Designing a Minibinder against D,D-heptose 1,7-bisphosphate phosphatase

The target is D,D-heptose 1,7-bisphosphate phosphatase from Hyphomicrobiales.

Target sequence: MVSGRHMELAYDVVFLDRDGTVIEDSGYLSDPEGVVLLPNAVAGLKRFQAAGLKLVIVTNQSGIGRGYYDVSDYEAVTARMVEMLASQGVVFDAIRFCADAPETPSDWRKPAPGMLLDAAKALGVNPARSIMIGDKQADMEAGRAVGAATVLVQGSGSHVSNDVLASDVDFRVGDLVEAVDALDC

Starting binder sequence: QEEDAEELARAIKKYEERVKKDEGGSPEARQNHLFLAIALKAAERLAEENGDGKLAKDLLKREYEAWEKLQ

This is the structural model for those sequences.
Amino acid sequence: MVSGRHMELAYDVVFLDRDGTVIEDSGYLSDPEGVVLLPNAVAGLKRFQAAGLKLVIVTNQSGIGRGYYDVSDYEAVTARMVEMLASQGVVFDAIRFCADAPETPSDWRKPAPGMLLDAAKALGVNPARSIMIGDKQADMEAGRAVGAATVLVQGSGSHVSNDVLASDVDFRVGDLVEAVDALDC
Amino acid sequence: QEEDAEELARAIKKYEERVKKDEGGSPEARQNHLFLAIALKAAERLAEENGDGKLAKDLLKREYEAWEKLQ
Repeated sequence: MVSGRHMELAYDVVFLDRDGTVIEDSGYLSDPEGVVLLPNAVAGLKRFQAAGLKLVIVTNQSGIGRGYYDVSDYEAVTARMVEMLASQGVVFDAIRFCADAPETPSDWRKPAPGMLLDAAKALGVNPARSIMIGDKQADMEAGRAVGAATVLVQGSGSHVSNDVLASDVDFRVGDLVEAVDALDC
Repeated sequence: QEEDAEELARAIKKYEERVKKDEGGSPEARQNHLFLAIALKAAERLAEENGDGKLAKDLLKREYEAWEKLQ
């Protein structure tokens, strides 16, 4: 046989926010025609996937709890995103969303880690061997709550990243290709 | 394009493998069947655009089967 040993993976799973991380954050997106992939999102996701990591979306969808759109609107947006990414060879292992309004959060809503823990349990992975990638403080806190490596993605709209506590961020990157490079996957 | 068709075929194969591992009615199983159906629909449309009617018919049948699992 070739080598008698394989290197152990440093991580089992990458948790990703949707808006501002994989797709453009258009605020309360409810129209599937409004789904726009961010630059280098496909390339970065394919590299995580090729490295053997499971891909999991964890997204706060406050528009549902606020009554701005319903679950069927969210499902249509999700279907469009999944279609676009599948056409490029990207396969998600799980997608979790939280419909809570910000005023009445449950343990599911980031910064609480409920979605991350639930997906990890369903996939049989150790959440402490994870990466959390997002563009907001809530993403960093949710990741740290499970022991994930935390990656802040900074888009061209800069002021959101200025609100994130530096002590909660392990890596600060411009896109998902830079994320995979920083994590040395 | 040819690269899109190959990438989509790889995605479909991965979703098909997952649905075989968990055929129950769990939320995970339903999500995998949904994603499979979505990928198959995209592949069927691409095959039609490329003029491959035989492949398009095969993909449409597989898409229908995936939707049936969601019922």

Structures and binding outcomes alike are computed from predicted interfaces; none has been measured.

Round 1. Introducing E7Y + L8P + A39P into the binder is predicted to decrease its affinity for the target greatly, so the starting design remains the incumbent. In that design, Glu7 on helix 1 forms a salt bridge with target Lys46 and lies against Gln88 and Gly89. Its neighbour Leu8 covers Ala86 and Ser87, while Ala39 on helix 2 only grazes Ala86. The variant has no dependable modelled pose, so its new contacts cannot be read. One likely reason is that proline, placed here in two helices, tends to disrupt them.

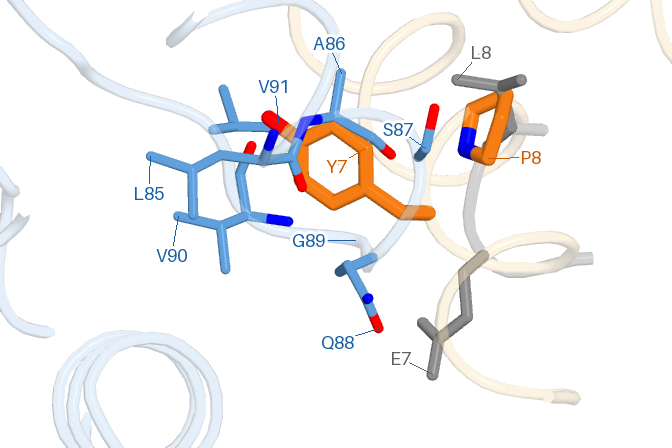
E7Y and L8P near target Ala86, Ser87, Gln88 and Gly89, with the old side chains gray, the new ones orange and the target's residues blue. Dashes in these pictures mark polar contacts in a single prediction; the text goes by what most predictions agree on, which may be fewer bonds.

Round 2. With E7L + R18H + A42N, the binder is predicted to bind the target far less tightly, and the incumbent stands. Arg18, on helix 1, originally forms a salt bridge with target Asp93 and a hydrogen bond to the backbone of Phe92. Glu7 holds Lys46, and Ala42 on helix 2 makes slight contact with Glu83 and Ser87. No replacement can be placed reliably. Histidine is shorter than arginine and often uncharged, which probably makes it a weaker partner for Asp93, though the three changes cannot be separated.

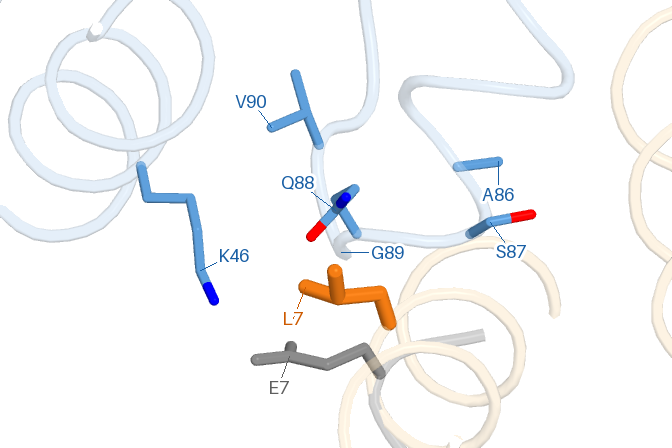
E7L near target Lys46, Ser87, Gln88 and Gly89, laid onto the earlier design's pose.

Round 3. Change: Y15M + R18Y + N32K. Predicted effect on the binder's hold on the target: much looser, with the incumbent kept. Tyr15 on helix 1 had rested on target Val91 and hydrogen-bonded to the backbone of Phe92, beside Arg18 and its salt bridge to Asp93. Asn32 on helix 2 had only a marginal contact with Asp93. The model gives no trustworthy placement for the variant. A plausible factor is that tyrosine at position 18 lacks the positive charge that arginine offers Asp93.

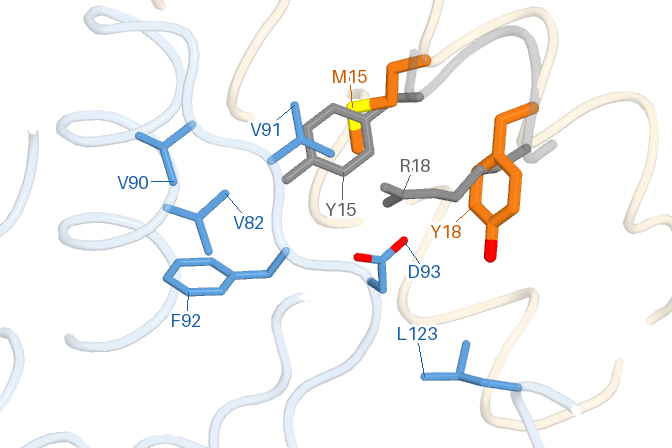
R18Y and Y15M near target Val91, Phe92 and Asp93, laid onto the earlier design's pose.

Round 4. E7H + R18K + E28K on the binder: predicted binding far down against the incumbent, which is retained. Glu28 on helix 2 had formed a salt bridge with target Arg96 and sat against Ala122. Glu7 and Arg18 had paired with Lys46 and Asp93 respectively. The modelled interface is too uncertain to show what replaces these contacts. E28K reverses a charge opposite Arg96, so repulsion there may contribute, whereas R18K at least preserves the charge facing Asp93.

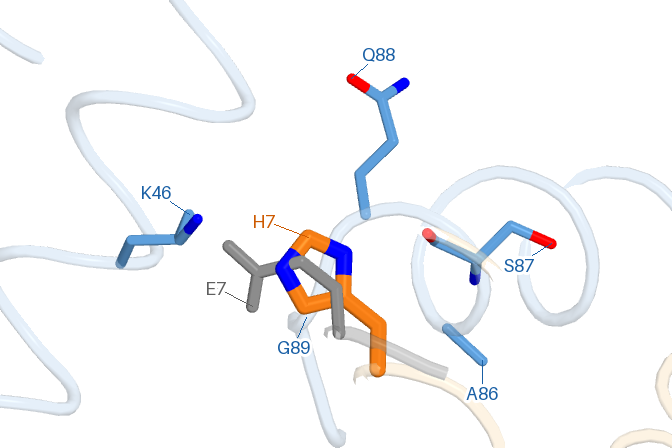
E7H near target Lys46, Ser87, Gln88 and Gly89.

Round 5. Introducing E7T + Y15D + R45K into the binder is predicted to decrease its affinity for the target greatly, and the incumbent is unchanged. Before the change, Tyr15 covers target Val91 and reaches the backbone of Phe92, while Arg45 on helix 2 forms a salt bridge with Glu83 despite lying near Arg80. The variant's contacts cannot be assigned with confidence. Y15D exchanges an aromatic ring for a small charged group next to hydrophobic Val91, a likely mismatch. R45K is milder because it keeps the charge.

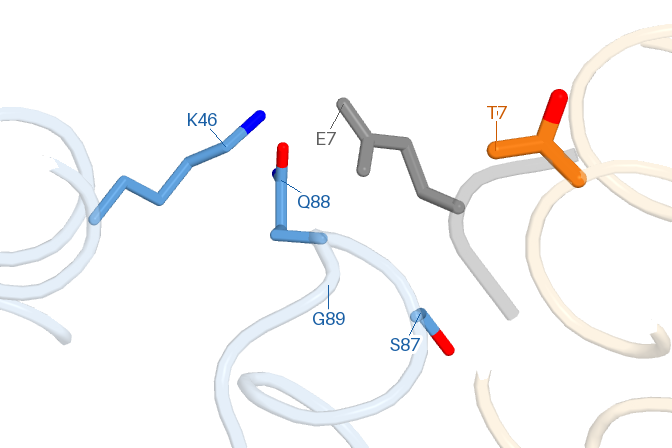
E7T near target Lys46, Ser87, Gln88 and Gly89, laid onto the earlier design's pose.

Round 6. With E7Y + R18L, the binder is predicted to bind the target less tightly, so the incumbent holds. This time the modelled interface can be read. Tyr7 still reaches target Lys46, now through a hydrogen bond, and lies along Ser87, Gln88 and Gly89. Leu18 has no lasting contact, so Arg18's links to Phe92 and Asp93 disappear. Lys14, also on helix 1, picks up a salt bridge with Asp93. The decline probably owes something to leucine's inability to pair with that acid, though the two changes were made together.

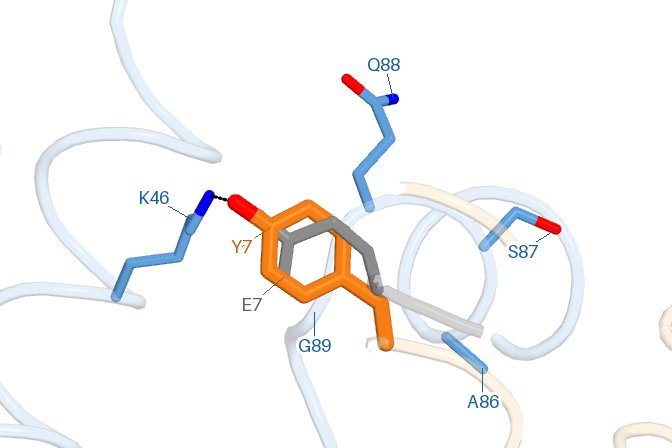
E7Y near target Lys46, Ser87, Gln88 and Gly89.

Round 7. Change: D4E + K14R + Q31I. Predicted effect on the binder's hold on the target: much looser, leaving the incumbent in place. On helix 1, Asp4 had grazed target Ser87 and Lys14 had rested on Val91. Gln31 on helix 2 had touched Ile95 and hydrogen-bonded to its backbone. The variant's pose is unreliable. D4E and K14R preserve charge, but isoleucine's side chain cannot form a hydrogen bond, which may explain part of the loss.

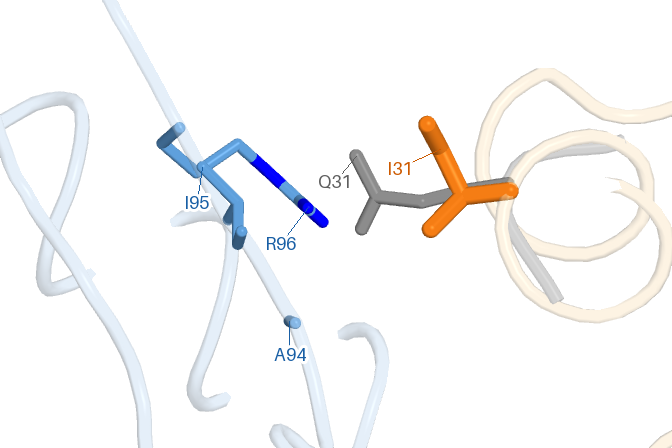
Q31I near target Ala94, Ile95 and Arg96, laid onto the earlier design's pose.

Round 8. E28K + F35M on the binder: predicted binding far down against the incumbent, which stays. Both residues are on helix 2. Glu28 had paired with target Arg96, and Phe35 had filled the space against Val82 and Ile95. Neither replacement has a dependable modelled position. Lysine facing Arg96 sets like charges against each other, a probable cost, but the effect of F35M cannot be judged separately.

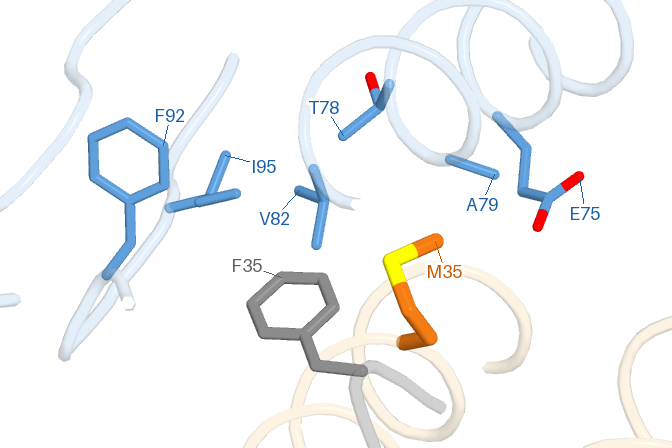
F35M near target Ala79, Val82, Phe92 and Ile95.

Round 9. Introducing D4K + A39V into the binder is predicted to increase its affinity for the target greatly, and this variant becomes the incumbent. The direct contacts hardly change: Lys4 still grazes target Ser87, and Val39 still grazes Ala86. Elsewhere, Glu7 gains contact with Ser87, while Ala11 loses Ala86 and Ile38 loses Val82. These contacts do not account for so large a gain, and the pair gives no way of dividing the credit.

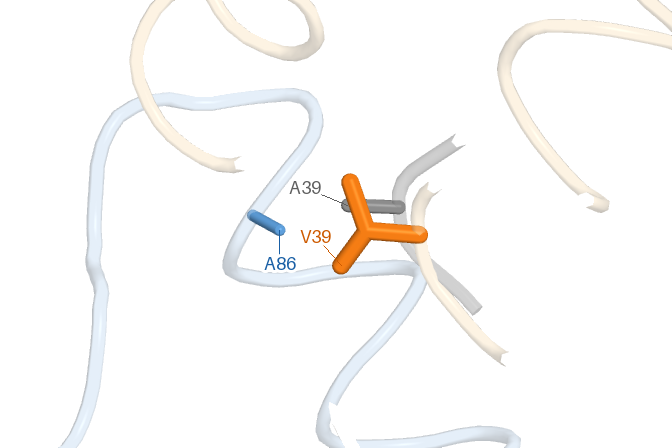
A39V near target Ala86.

Round 10. With K14Y + E28D + F35Y, the binder is predicted to bind the target less tightly, so the round 9 design remains the incumbent. Tyr14 keeps Lys14's contact with target Val91 and adds a hydrogen bond to Asp93. Asp28 retains the salt bridge with Arg96 but loses contact with Ala122, and Tyr35 still covers Val82 and Ile95. Aspartate's shorter side chain may fit less well than glutamate's, although most of the local contacts survive.

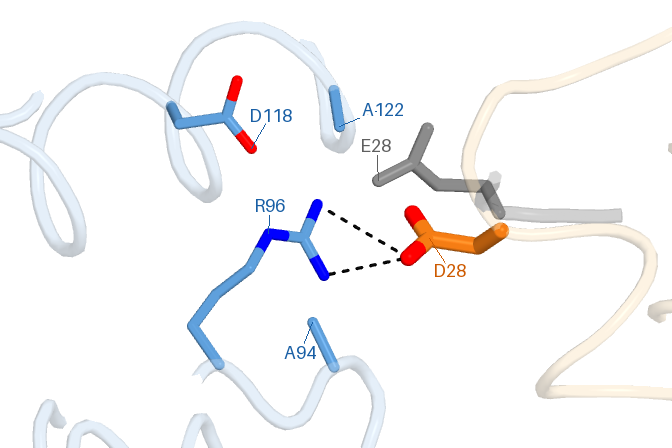
E28D near target Ala94, Arg96, Asp118 and Ala122.

Round 11. Change: E7V + H33L + K61R. Predicted effect on the binder's hold on the target: tighter, making this the new incumbent. Val7 gives up Glu7's salt bridge with target Lys46 and retains only Gly89 as a neighbour. Residue 33 on helix 2 and residue 61 on helix 3 have no lasting target contact before or after. The pose shifts, and Lys4 now hydrogen-bonds to the backbone of Ser87 and touches Gln88. Those new contacts may help offset the lost salt bridge, but no single change can be credited.

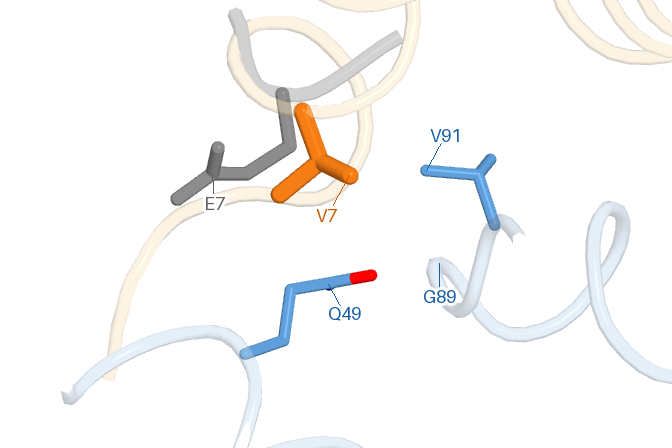
E7V near target Gln49, Gly89 and Val91, with the old binder laid onto the new pose.

Round 12. K14R + Y15Q + F35I on the binder: predicted binding far down against the incumbent, which is kept. Arg14 preserves Lys14's salt bridge with target Asp93. Gln15, however, loses Tyr15's hydrogen bond to the backbone of Phe92, and Ile35 touches only Ile95, where Phe35 had also covered Val82, Phe92 and Ala94. Isoleucine's smaller, non-aromatic side chain probably fills this hydrophobic area less completely.

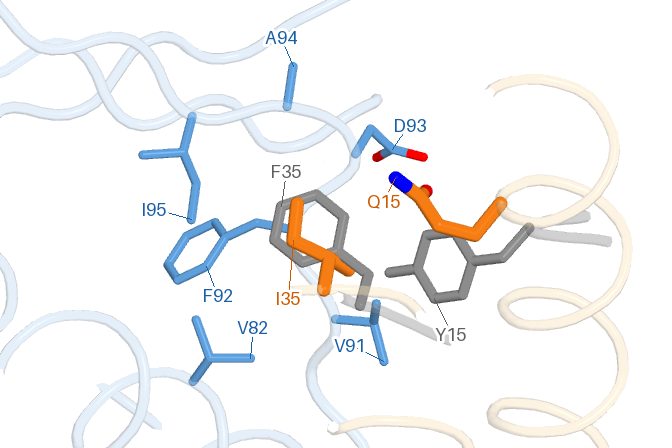
F35I and Y15Q near target Val82, Phe92, Asp93, Ala94 and Ile95.

Round 13. Introducing D22T + E28D into the binder is predicted to decrease its affinity for the target greatly, and the incumbent remains. Residue 22, in a loop, makes no lasting target contact in either design. Asp28 preserves Glu28's salt bridge with target Arg96. Lys4 loses its hydrogen bond to Ser87, Gln31 loses Ala94, and Phe35 loses Phe92. Aspartate's shorter reach may matter, but the contacts leave the size of the drop largely unexplained.

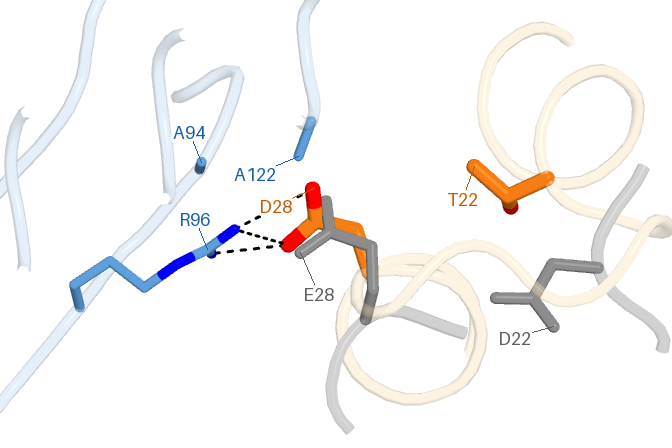
E28D and D22T, with target Ala94, Arg96 and Ala122 drawn.

Round 14. With P27R + A29S + K69A, the binder is predicted to bind the target about as tightly, so the incumbent is not replaced. None of the original residues has a lasting target contact: positions 27 and 29 are on helix 2, and 69 is on helix 3. Arg27 gains a salt bridge with target Asp118 but also lies near Arg96. That attraction and repulsion may roughly cancel. Ser29 and Ala69 add no contacts.

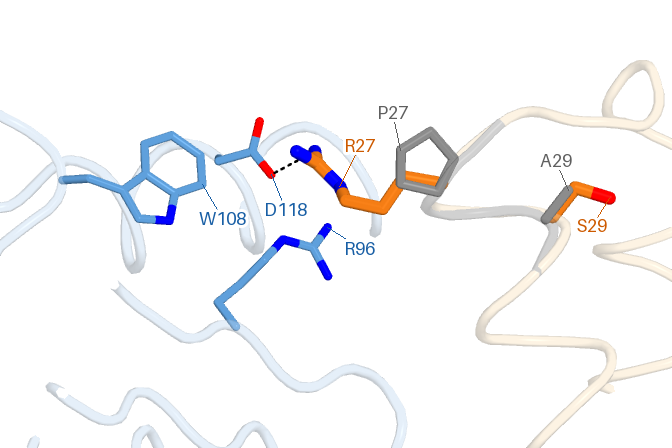
P27R and A29S near target Arg96, Trp108 and Asp118.

Round 15. Change: R18K + E28D + R45W. Predicted effect on the binder's hold on the target: much looser, with the incumbent retained. Lys18 keeps the salt bridge to target Asp93 but loses Arg18's hydrogen bond to that residue's backbone. Asp28 still pairs with Arg96. Trp45 has no lasting contact, whereas Arg45 had paired with Glu83. The pose moves, and Lys4 loses Ser87 and Gln88. Tryptophan's lack of charge opposite Glu83 is one likely weakness among several.

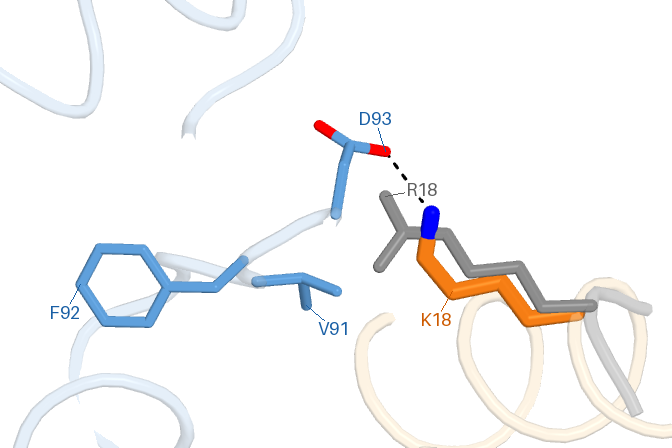
R18K near target Val91, Phe92 and Asp93, with the old binder laid onto the new pose.

Round 16. K4A + V7I + R61E on the binder: predicted binding far down against the incumbent, which stands. Lys4 had hydrogen-bonded to the backbone of target Ser87 and touched Gln88 and Gly89; Ala4 merely grazes Ser87. Ile7 moves from Gly89 to Gln88, and residue 61 remains out of contact. Lys41 on helix 2 also loses its salt bridge with Glu83. Alanine is too short and nonpolar to replace lysine's interactions, a probable contributor.

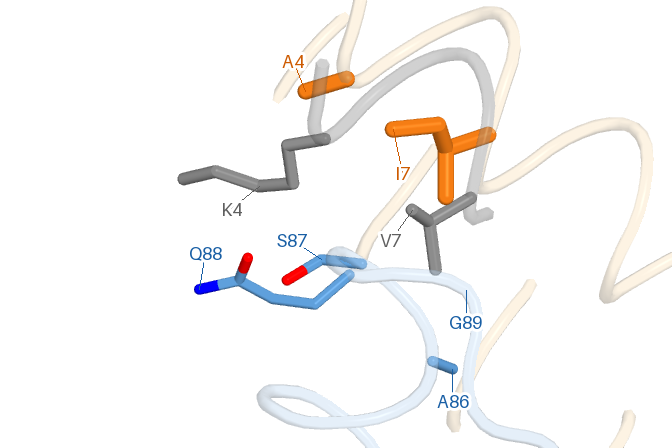
V7I and K4A near target Ala86, Ser87, Gln88 and Gly89, with the old binder laid onto the new pose.

Round 17. Introducing P27R + Y64R into the binder is predicted to decrease its affinity for the target greatly, leaving the incumbent in place. Arg27 now rests on target Trp108, while residue 64 on helix 3 has no lasting contact before or after. The pose shifts: Arg18 loses its salt bridge with Asp93, and Gln31 loses Ala94 and Ile95. Those losses fit a weaker interface, but the contacts do not show what triggers the shift. P27R was tolerated in round 14's combination.

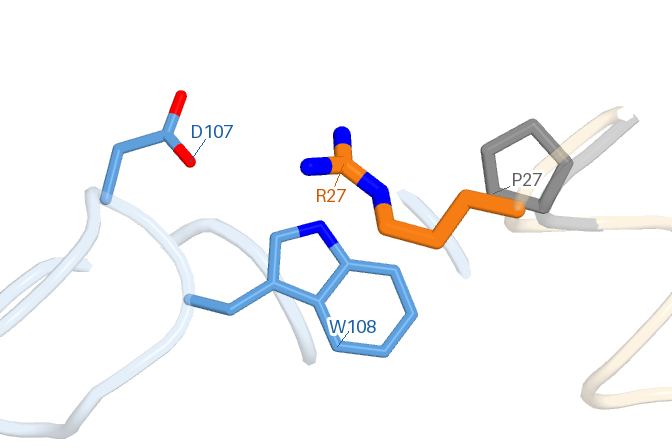
P27R near target Asp107 and Trp108, with the old binder laid onto the new pose.

Round 18. With P27R + Q31L, the binder is predicted to bind the target far less tightly, and the incumbent is unchanged. Gln31 had touched target Ala94 and Ile95, hydrogen-bonded to Ile95's backbone and formed another hydrogen bond with Arg96. The variant has no reliable pose. Leucine can offer hydrophobic contact but no side-chain hydrogen bond, a likely handicap here.

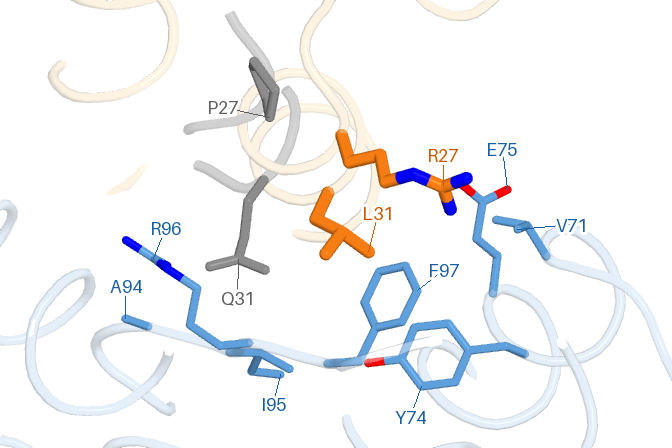
Q31L and P27R near target Ala94, Ile95, Arg96 and Phe97.

The best design overall is the round 11 variant, which carries D4K, E7V, H33L, A39V and K61R relative to the start.

Final binder sequence: QEEKAEVLARAIKKYEERVKKDEGGSPEARQNLLFLAIVLKAAERLAEENGDGKLAKDLLRREYEAWEKLQ

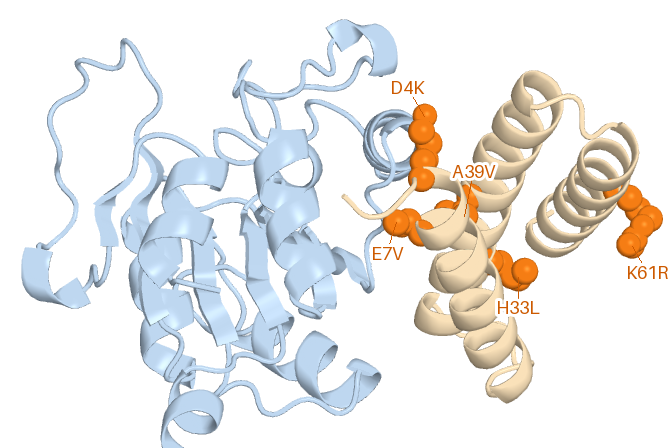
The whole final complex, with the target pale blue, the binder pale orange and the side chains that differ from the start shown as orange spheres.

The predictions favor a binder that matches this target's charges while keeping its hydrophobic contacts. Position 18 favors arginine facing target Asp93: histidine, tyrosine, lysine and leucine all appeared in weaker combinations. Position 28 favors glutamate facing Arg96; lysine reverses the charge, and even aspartate accompanied losses. Position 45 favors arginine near Glu83. Position 35 favors phenylalanine against Val82, Phe92, Ala94 and Ile95, while position 31 favors glutamine, which can hydrogen-bond at Ile95 and Arg96. Tyr15 suits the Val91 and Phe92 area better than the methionine, aspartate or glutamine combinations tried. Near Ser87 and Gly89, Lys4 and Val7 belong to the best design, but their separate contributions are unknown. It is prudent to avoid proline within the helices, reversed charge at position 28 and loss of hydrogen bonding at position 31. Nearly all these changes were made in company, so each preference remains a modelled tendency, not an isolated effect.